Mutating an antibody Fv against a lactoylglutathione lyase family enzyme

The surface covered by this antibody combined strands, loops and a little helix, with acidic side chains scattered around a cluster of aromatic ones. It belonged to a catechol 2,3-dioxygenase-like lactoylglutathione lyase family enzyme from Alphaproteobacteria. All structures and binding effects described here were computed, and none was tested by experiment.

Target sequence: MKRAFTNILTDDVDGTASFYESLLGLRRSGDFGWFVLLAHPDMPAFELGVLDNSHETIPSGHDALPGGTMLTFVVDAVEAIHKTASELGVEIVQAPTDLSYGQRRVLLRDPNGTLVDVSAPIR

Starting Fv: VH: QVQLVQSGAEVKKPGASVKVSCKASGYTSTKNTAHWVRQAPGQGLEWMGYIVVSVGLTKYAPRLQDRVTMTRDTSTSTVYMELSSLRSEDTAVYYCARQDRKDRLYWGQGTTVTVSS VL: DVVMTQSPLSLPVTLGQPASISCKSSQSVLKIMGLTMLNWFQQRPGQSPRRLIYWASKRDSGVPDRFSGSGSGTDFTLKISRVEAEDVGVYYCMQEGLFSWTFGQGTRLEIK

This is the structural model for those sequences.
């Protein structure tokens, strides 16, 4: 195996990319219009793809928006991201909550309905 | 059907600036990247850069980085390319090119910019 | 920086005969999700460029089937099976990079 990453299928590539850029500090590492690669400057192996669901490479009947997935980002503290999400009008599914497995989590929803788990260690 | 209509021909003196517009009509995609490409007389195509229309993100060719600015007006579906500190070598036909959501590529008719004393 | 080198730069062809244009890249052409990001363009006299081929071998909409593209890695070829009078013009290969386009220098096709 040489490379693995997730593609988010969407009808709004730039809106989706902007969500992850604005909230999580991701940046574009490639931009082909119909497909954007996102990376994080502190995580050289991380990649997230944002792929137009109307592109001709998507088979007919397989263009649904994401479902049944959760993307998890572990950060130093969730409060700054929660505040930024509120200021940007991002849907907050669950306010910051301490969970039994030792993480404080805020749950957000991206423009396509994908759950985004932003968590920090309790300490 | 997407159509890209560019502003008219321009004659400029060395040291001036030029701003070329490219207006899209018939465009139904929510996402597009607009590229600018120029062609000096008798020469090949030279990529200048792109702008992501919805967010205003730009990338420029390194040779032009310090002289080119691309902007957009989303309310009129228009992108702009401005080239400053013009030289005679900047005499060219300037093209805009845009993709739709299905990755189909459309070109403007070209704008002739002549830089002469 | 990627450099795209075409040969020949001038290609006189007898009407109805095949034509072949080579494009060589200084580095392997970028692959995205298995797709080779290599394009071919035609520019007829006095006109804007027109894309003929994308993903190295896929014909764009409305392009006659006498045009075909092939190749991988650094070596690519555009073929015209039978040249017609309307095929006169300049042909460019172009590689899509992560943020940029890089054109070859062009091949001028003329009818003898």
């Amino acid at each position: 195996m040489k490379r693995a990453f997730t593609n988010i299928l969407t009808d709004d590539v730039d809106g989706t990319a902007s969500f992850y850029e604005s909230l999580l500090g991701l940046r574009r590492s490639g931009d082909f219009g119909w497909f954007v690669l996102l990376a994080h400057p502190d995580m050289p192996a991380f990649e997230l793809g944002v792929l137009d669901n109307s592109h001709e490479t998507i088979p007919s009947g397989h263009d649904a928006l994401p479902g049944g997935t959760m993307l998890t980002f572990v950060v130093d503290a969730v409060e700054a991201i929660h505040k930024t999400a509120s200021e940007l009008g991002v849907e907050i599914v669950q306010a910051p909550t301490d969970l039994s497995y030792g993480q404080r989590r805020v749950l957000l929803r991206d423009p396509n309905g994908t759950l985004v788990d932003v968590s920090a260690p309790i300490r | 059907q997407v159509q890209l209509v560019q502003s008219g021909a321009e004659v400029k003196k060395p040291g001036a600036s030029v701003k070329v517009s490219c207006k899209a009509s018939g465009y139904t995609s929510t996402k597009n990247t607009a590229h600018w490409v120029r062609q000096a007389p008798g020469q090949g195509l030279e990529w200048m850069g792109y702008i992501v229309v919805s967010v205003g993100l730009t990338k420029y060719a390194p040779r032009l980085q310090d002289r080119v600015t691309m902007t957009r007006d989303t309310s009129t579906s228009t992108v702009y390319m401005e080239l400053s500190s013009l030289r005679s070598e900047d005499t060219a036909v300037y093209y805009c090119a845009r993709q739709d959501r299905k990755d189909r590529l459309y070109w403007g008719q070209g704008t002739t910019v002549t830089v002469s004393s | 920086d990627v450099v795209m080198t075409q040969s020949p730069l001038s290609l006189p062809v007898t009407l109805g005969q095949p034509a072949s244009i080579s494009c060589k890249s200084s580095q392997s052409v970028l692959k995205i999700m298995g797709l080779t990001m290599l394009n071919w363009f035609q520019q007829r006299p006095g006109q804007s460029p027109r894309r003929l081929i994308y993903w190295a071998s896929k014909r764009d909409s409305g392009v006659p089937d006498r045009f075909s593209g092939s190749g991988s890695g650094t070596d690519f070829t555009l073929k015209i099976s039978r040249v017609e009078a309307e095929d006169v013009g300049v042909y460019y290969c172009m590689q899509e990079g992560l943020f940029s386009w890089t054109f070859g220098q062009g091949t001028r096709l003329e009818i003898k």

The prefixes H: and L: mark the antibody's heavy and light chains, and residues without a prefix belong to the target. Numbering is sequential along each chain. Each trial was compared with the parent sequence, meaning the best design up to that point.

Trial 1 changed K to N at position H:31, which was predicted to be tolerated. This CDR-H1 lysine only grazed V13, D14 and G33, and asparagine lay just as lightly against D11 through D14. A hydrogen bond from H:R101 to N53 disappeared without evident cost. With nothing gained, the parent sequence was kept.

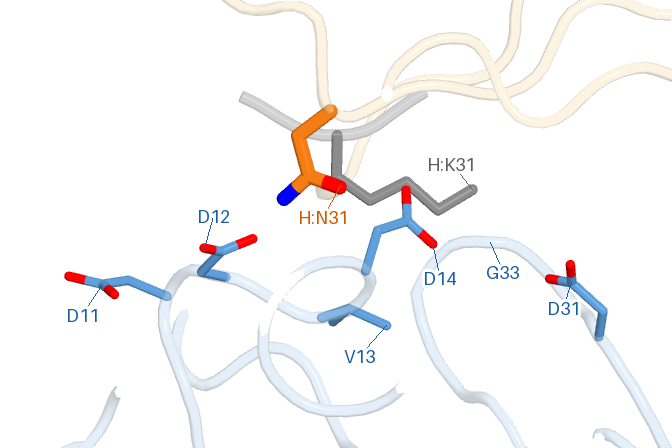
K to N at position H:31 near target D11 to D14, with the old side chain gray, the new one orange and target residues blue. The close-ups each come from a single predicted structure, whose polar contacts are dashed; the text follows the consensus of the predictions, so the two can differ.

Trial 2 combined R to S at position H:101 with F to S at position L:99, and predicted affinity fell sharply. The arginine had formed a salt bridge with D52 and a hydrogen bond to N53, while the phenylalanine lay along R28 through D31. The variant could not be placed reliably on the target. Serine offers neither charge nor a broad surface, so either loss could have been responsible.

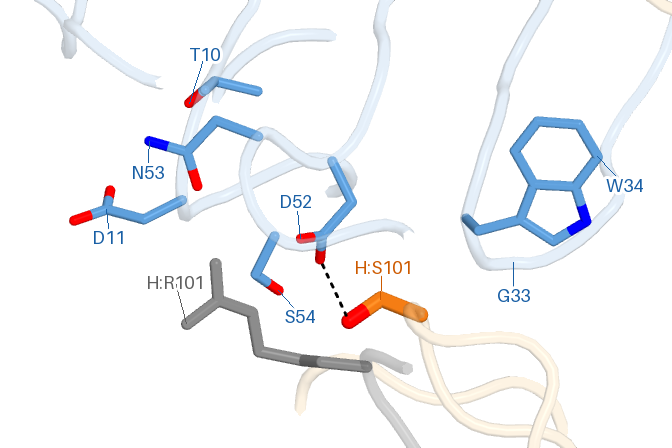
R to S at position H:101, with target D11, D52, N53 and S54.

In trial 3, T to A at position H:33 left predicted affinity about level. Threonine had only brushed D31 and G33, and alanine made no consistent contact. The threonine apparently contributed little, and the mutation was not retained.

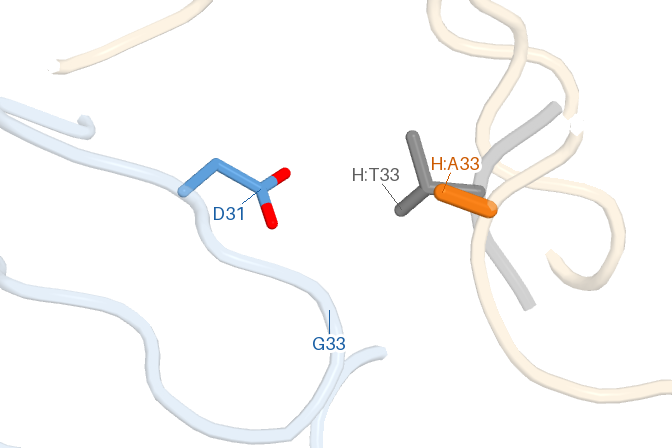
T to A at position H:33, beside target D31 and G33.

Trial 4 paired K to N at position H:31 with L to W at position L:30, and the predicted effect was negative. L:L30, in CDR-L1, had rested against F32, but the variant's binding geometry was uncertain. Because the heavy-chain mutation was tolerated alone, the likelier cause was the tryptophan, perhaps too bulky for this site.

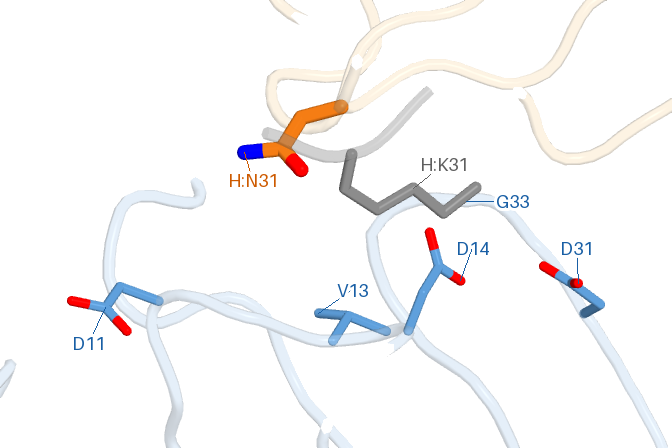
K to N at position H:31, with target D11, V13, D14 and G33.

Trial 5, I to D at position L:32, was predicted to be severely damaging. Isoleucine had nestled against the rings of F32 and F35, and no dependable arrangement emerged for the aspartate variant. A carboxylate is costly to strip of water, which probably made it a poor partner for an aromatic patch on an already acidic surface.

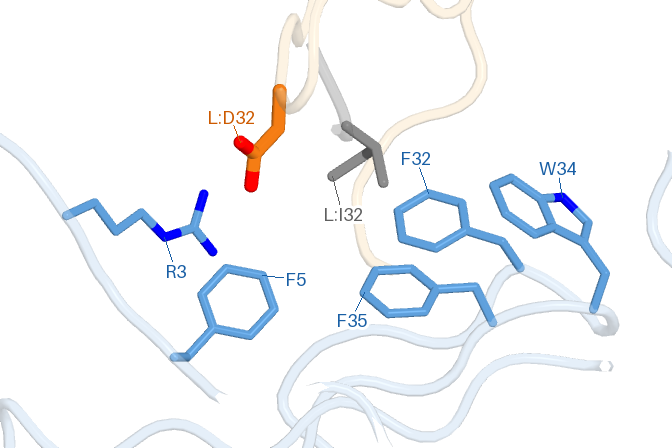
I to D at position L:32, overlaid on the parent's pose near target F32, W34 and F35.

With Y to K at position L:54 in trial 6, predicted affinity rose. This framework tyrosine had leaned on E56 and hydrogen-bonded to it. Lysine formed a salt bridge instead, joining L:K58 at the same glutamate, and the better charge match plausibly explained the gain. Elsewhere, H:K102 settled against S54 and L:L35 against T57, while L:L30 lost its packing with F32. This variant became the parent sequence.

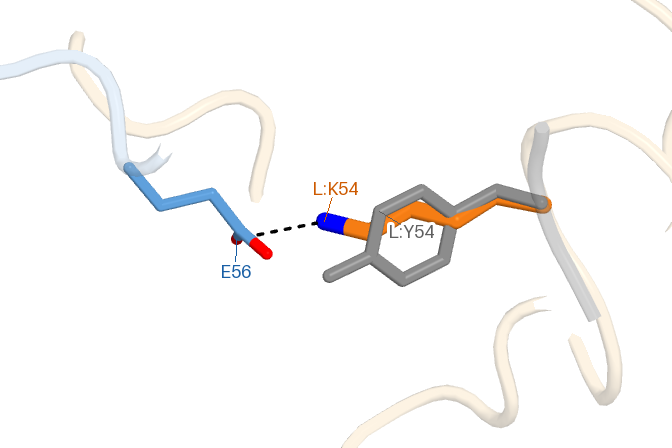
Y to K at position L:54, beside target E56.

Trial 7 introduced W to Q at position L:55 and L to V at position L:98, with a strongly negative predicted effect. The CDR-L2 tryptophan had covered H55, E56 and T57. The CDR-L3 leucine had sat on G30, its backbone hydrogen-bonded to that of D31. The variant gave no trustworthy pose. Both replacements were smaller and may have sacrificed packing, but their effects could not be separated.

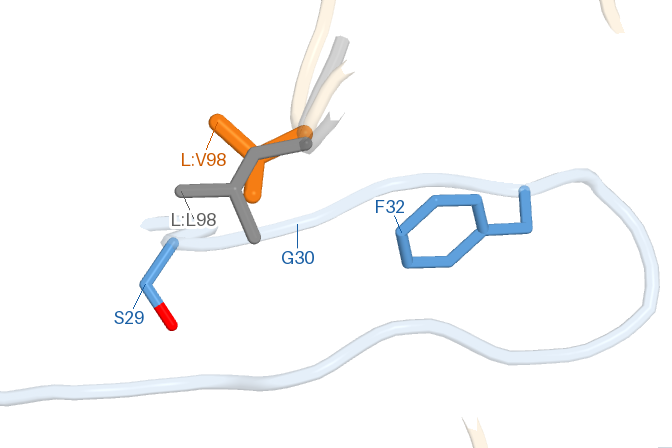
L to V at position L:98, with target S29, G30 and F32.

Trial 8, T to H at position H:33, was predicted to be advantageous. Where threonine had merely skimmed G33, histidine packed against D31 and G33 and made hydrogen bonds to D31 and the G33 backbone. The longer polar side chain seemed to bridge a gap that threonine and alanine could not, so a position indifferent to trimming still had something to offer. H:R101 also gained a hydrogen bond to S54 and L:I32 reached W34, while H:K102 and H:D103 lost packing with S54 and W34, respectively. The histidine was carried forward.

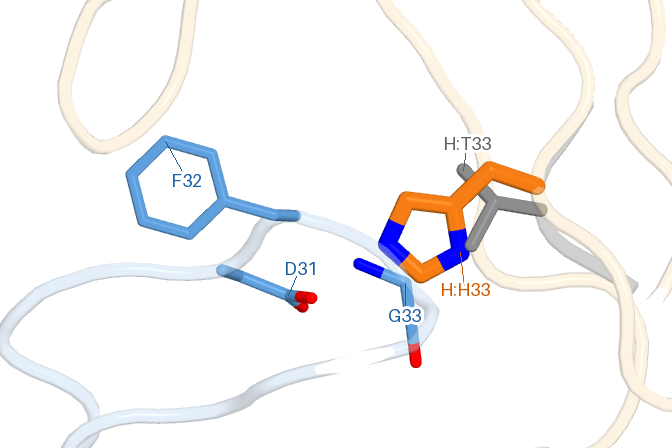
T to H at position H:33, with target D31, F32 and G33.

Trial 9 changed H to Q at position H:33, and the predicted effect was neutral. Glutamine likewise lay against G33 and hydrogen-bonded to D31, including its backbone. H:Y50 gained a hydrogen bond to D31, whereas the bond from H:S54 to D14 and the contact of L:I32 with W34 were lost. Reach and hydrogen bonding thus appeared to matter more than the ring itself. The parent sequence kept histidine.

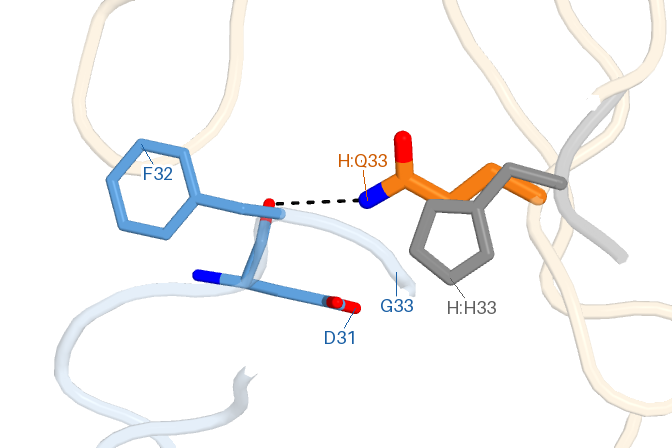
H to Q at position H:33, with target D31, F32 and G33.

In trial 10, G to Y at position L:97 brought a steep fall in predicted affinity. This CDR-L3 glycine had been in faint contact with F32, and the variant's placement was unresolved. There may have been no room for a ring, or the loop may have needed a backbone shape that glycine adopts easily.

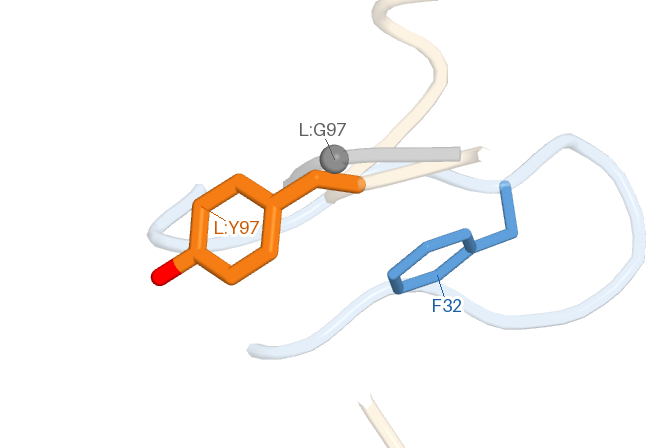
G to Y at position L:97, overlaid on the parent's pose beside target F32.

Trial 11, M to N at position L:33, was predicted to be tolerated. Methionine had touched N7, W34 and F35, whereas asparagine held only F35, and H:S54 lost its hydrogen bond to D14. The contacts did not explain why these losses cost so little. Methionine stayed in the parent sequence.

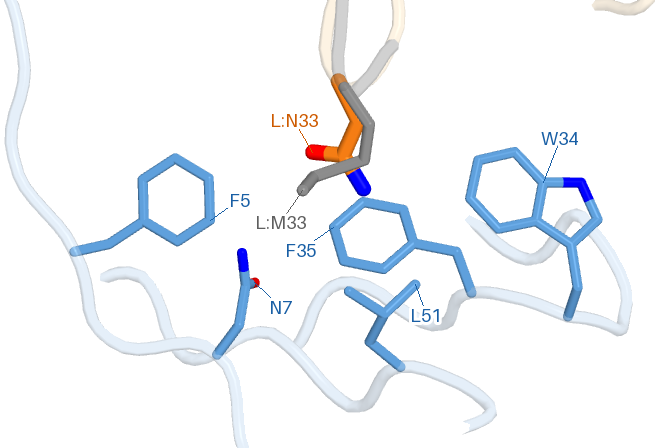
M to N at position L:33, with target N7, W34 and F35.

Trial 12 changed K to H at position H:102, and predicted affinity hardly moved. The CDR-H3 lysine had made glancing contact with S54, and histidine did the same with S54 and E56. Neither seemed to bear much of the interface, and lysine was kept.

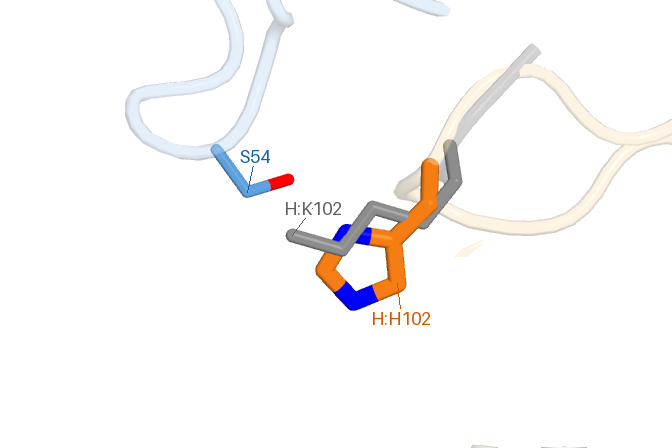
K to H at position H:102, beside target S54.

For G to I at position L:97 in trial 13, the predicted effect was strongly negative. Glycine had just reached F32, and the isoleucine variant could not be positioned with confidence. A branched aliphatic side chain fared as poorly as tyrosine, suggesting a constraint on space or backbone shape.

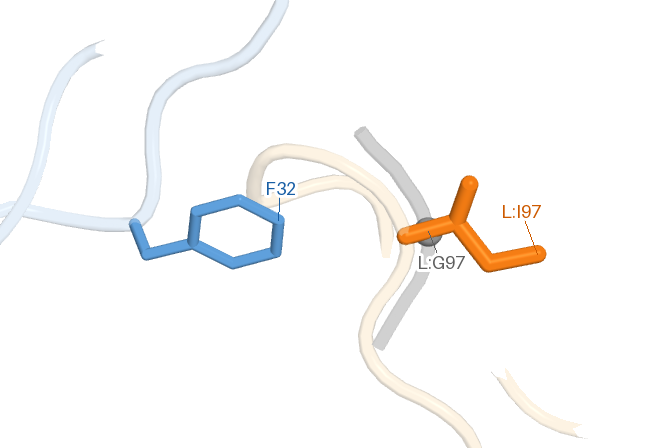
G to I at position L:97, overlaid on the parent's pose beside target F32.

Trial 14 joined L to P at position L:35 with G to T at position L:97, and was predicted to be highly damaging. Leucine had packed against W34 and T57, but proline only brushed T57, and L:M33 lost its contact with N7. Threonine, like glycine, scarcely met F32. The result fitted a need for glycine at L:97, although the loosened CDR-L1 packing could also have accounted for it.

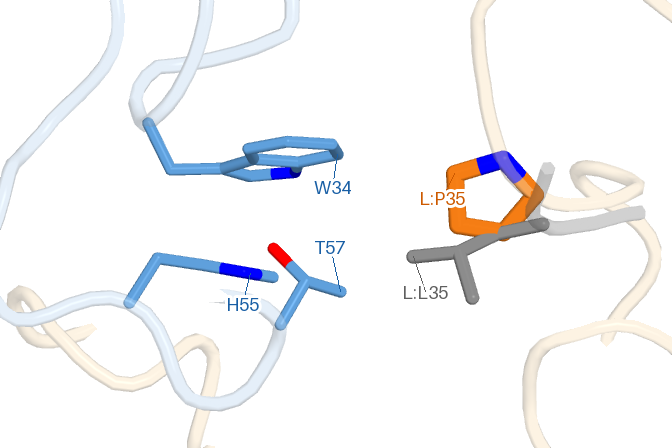
L to P at position L:35, with target W34, H55 and T57.

Trial 15 combined V to T at position H:52 with V to I at position H:55, and the predicted effect was positive. Within CDR-H2, packing against D14 passed from H:V52 to H:I55, whose shorter predecessor had only grazed D14 and S18. H:T52 lay lightly against D14 and D31, and H:H33 gained contact with F32. Threonine may have suited the acidic surroundings while isoleucine added reach, but neither was tested alone. Both entered the parent sequence.

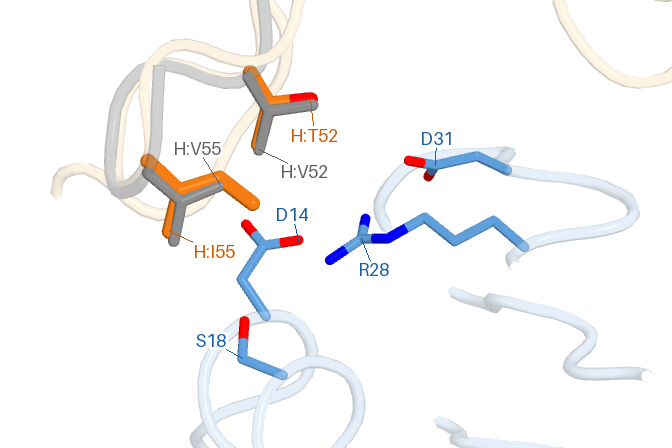
V to T at position H:52 and V to I at position H:55, with target D14, S18, R28 and D31.

In trial 16, F to Y at position L:99 made predicted affinity fall. Phenylalanine had stretched along R28 through D31. Tyrosine added hydrogen bonds to the backbone of R28 and S29 but packed only against S29 and G30, and H:H33 lost its contact with F32. The new bonds apparently did not repay the lost packing, so phenylalanine was retained.

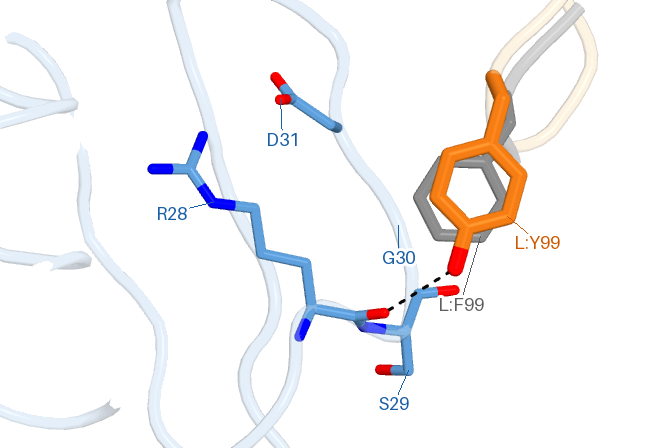
F to Y at position L:99, with target R28 to D31.

The best design overall came from trial 15. It carried Y to K at position L:54, T to H at position H:33, V to T at position H:52 and V to I at position H:55. Its predicted binding was far better than that of the start, with moderate confidence in the modeled interface.

Final Fv: VH: QVQLVQSGAEVKKPGASVKVSCKASGYTSTKNHAHWVRQAPGQGLEWMGYITVSIGLTKYAPRLQDRVTMTRDTSTSTVYMELSSLRSEDTAVYYCARQDRKDRLYWGQGTTVTVSS VL: DVVMTQSPLSLPVTLGQPASISCKSSQSVLKIMGLTMLNWFQQRPGQSPRRLIKWASKRDSGVPDRFSGSGSGTDFTLKISRVEAEDVGVYYCMQEGLFSWTFGQGTRLEIK

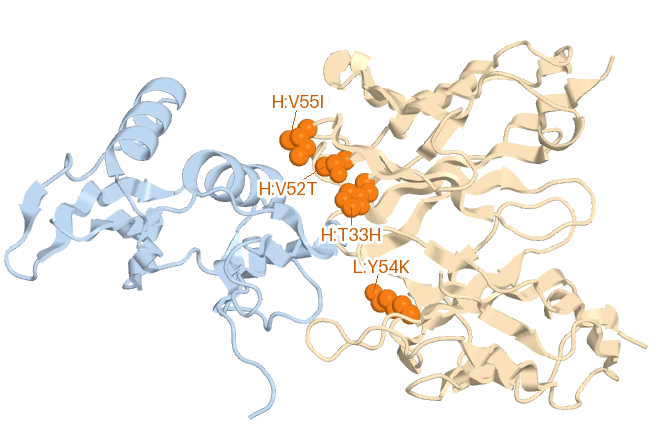
The final complex, with the target pale blue, the antibody pale orange and side chains that differ from the start as orange spheres.

Against the target's acidic residues, the predictions favored positive charges and hydrogen-bond donors: lysine at L:54 alongside L:K58 for E56, and histidine or glutamine at H:33 for D31. Around D14, they favored H:T52 and H:I55 as a pair. They also favored nonpolar packing, with isoleucine at L:32 against F32, W34 and F35, and phenylalanine at L:99 along R28 through D31. H:R101 at D52, L:W55 over H55 through T57 and L:L98 on G30 looked worth preserving, although each was changed only alongside another mutation.

Positions H:31, H:102 and L:33 accepted the replacements tried. The predictions argued against aspartate facing the aromatic cluster, tyrosine at L:99, probably tryptophan at L:30, and bulky replacements for glycine at L:97, even though that glycine hardly touched the target.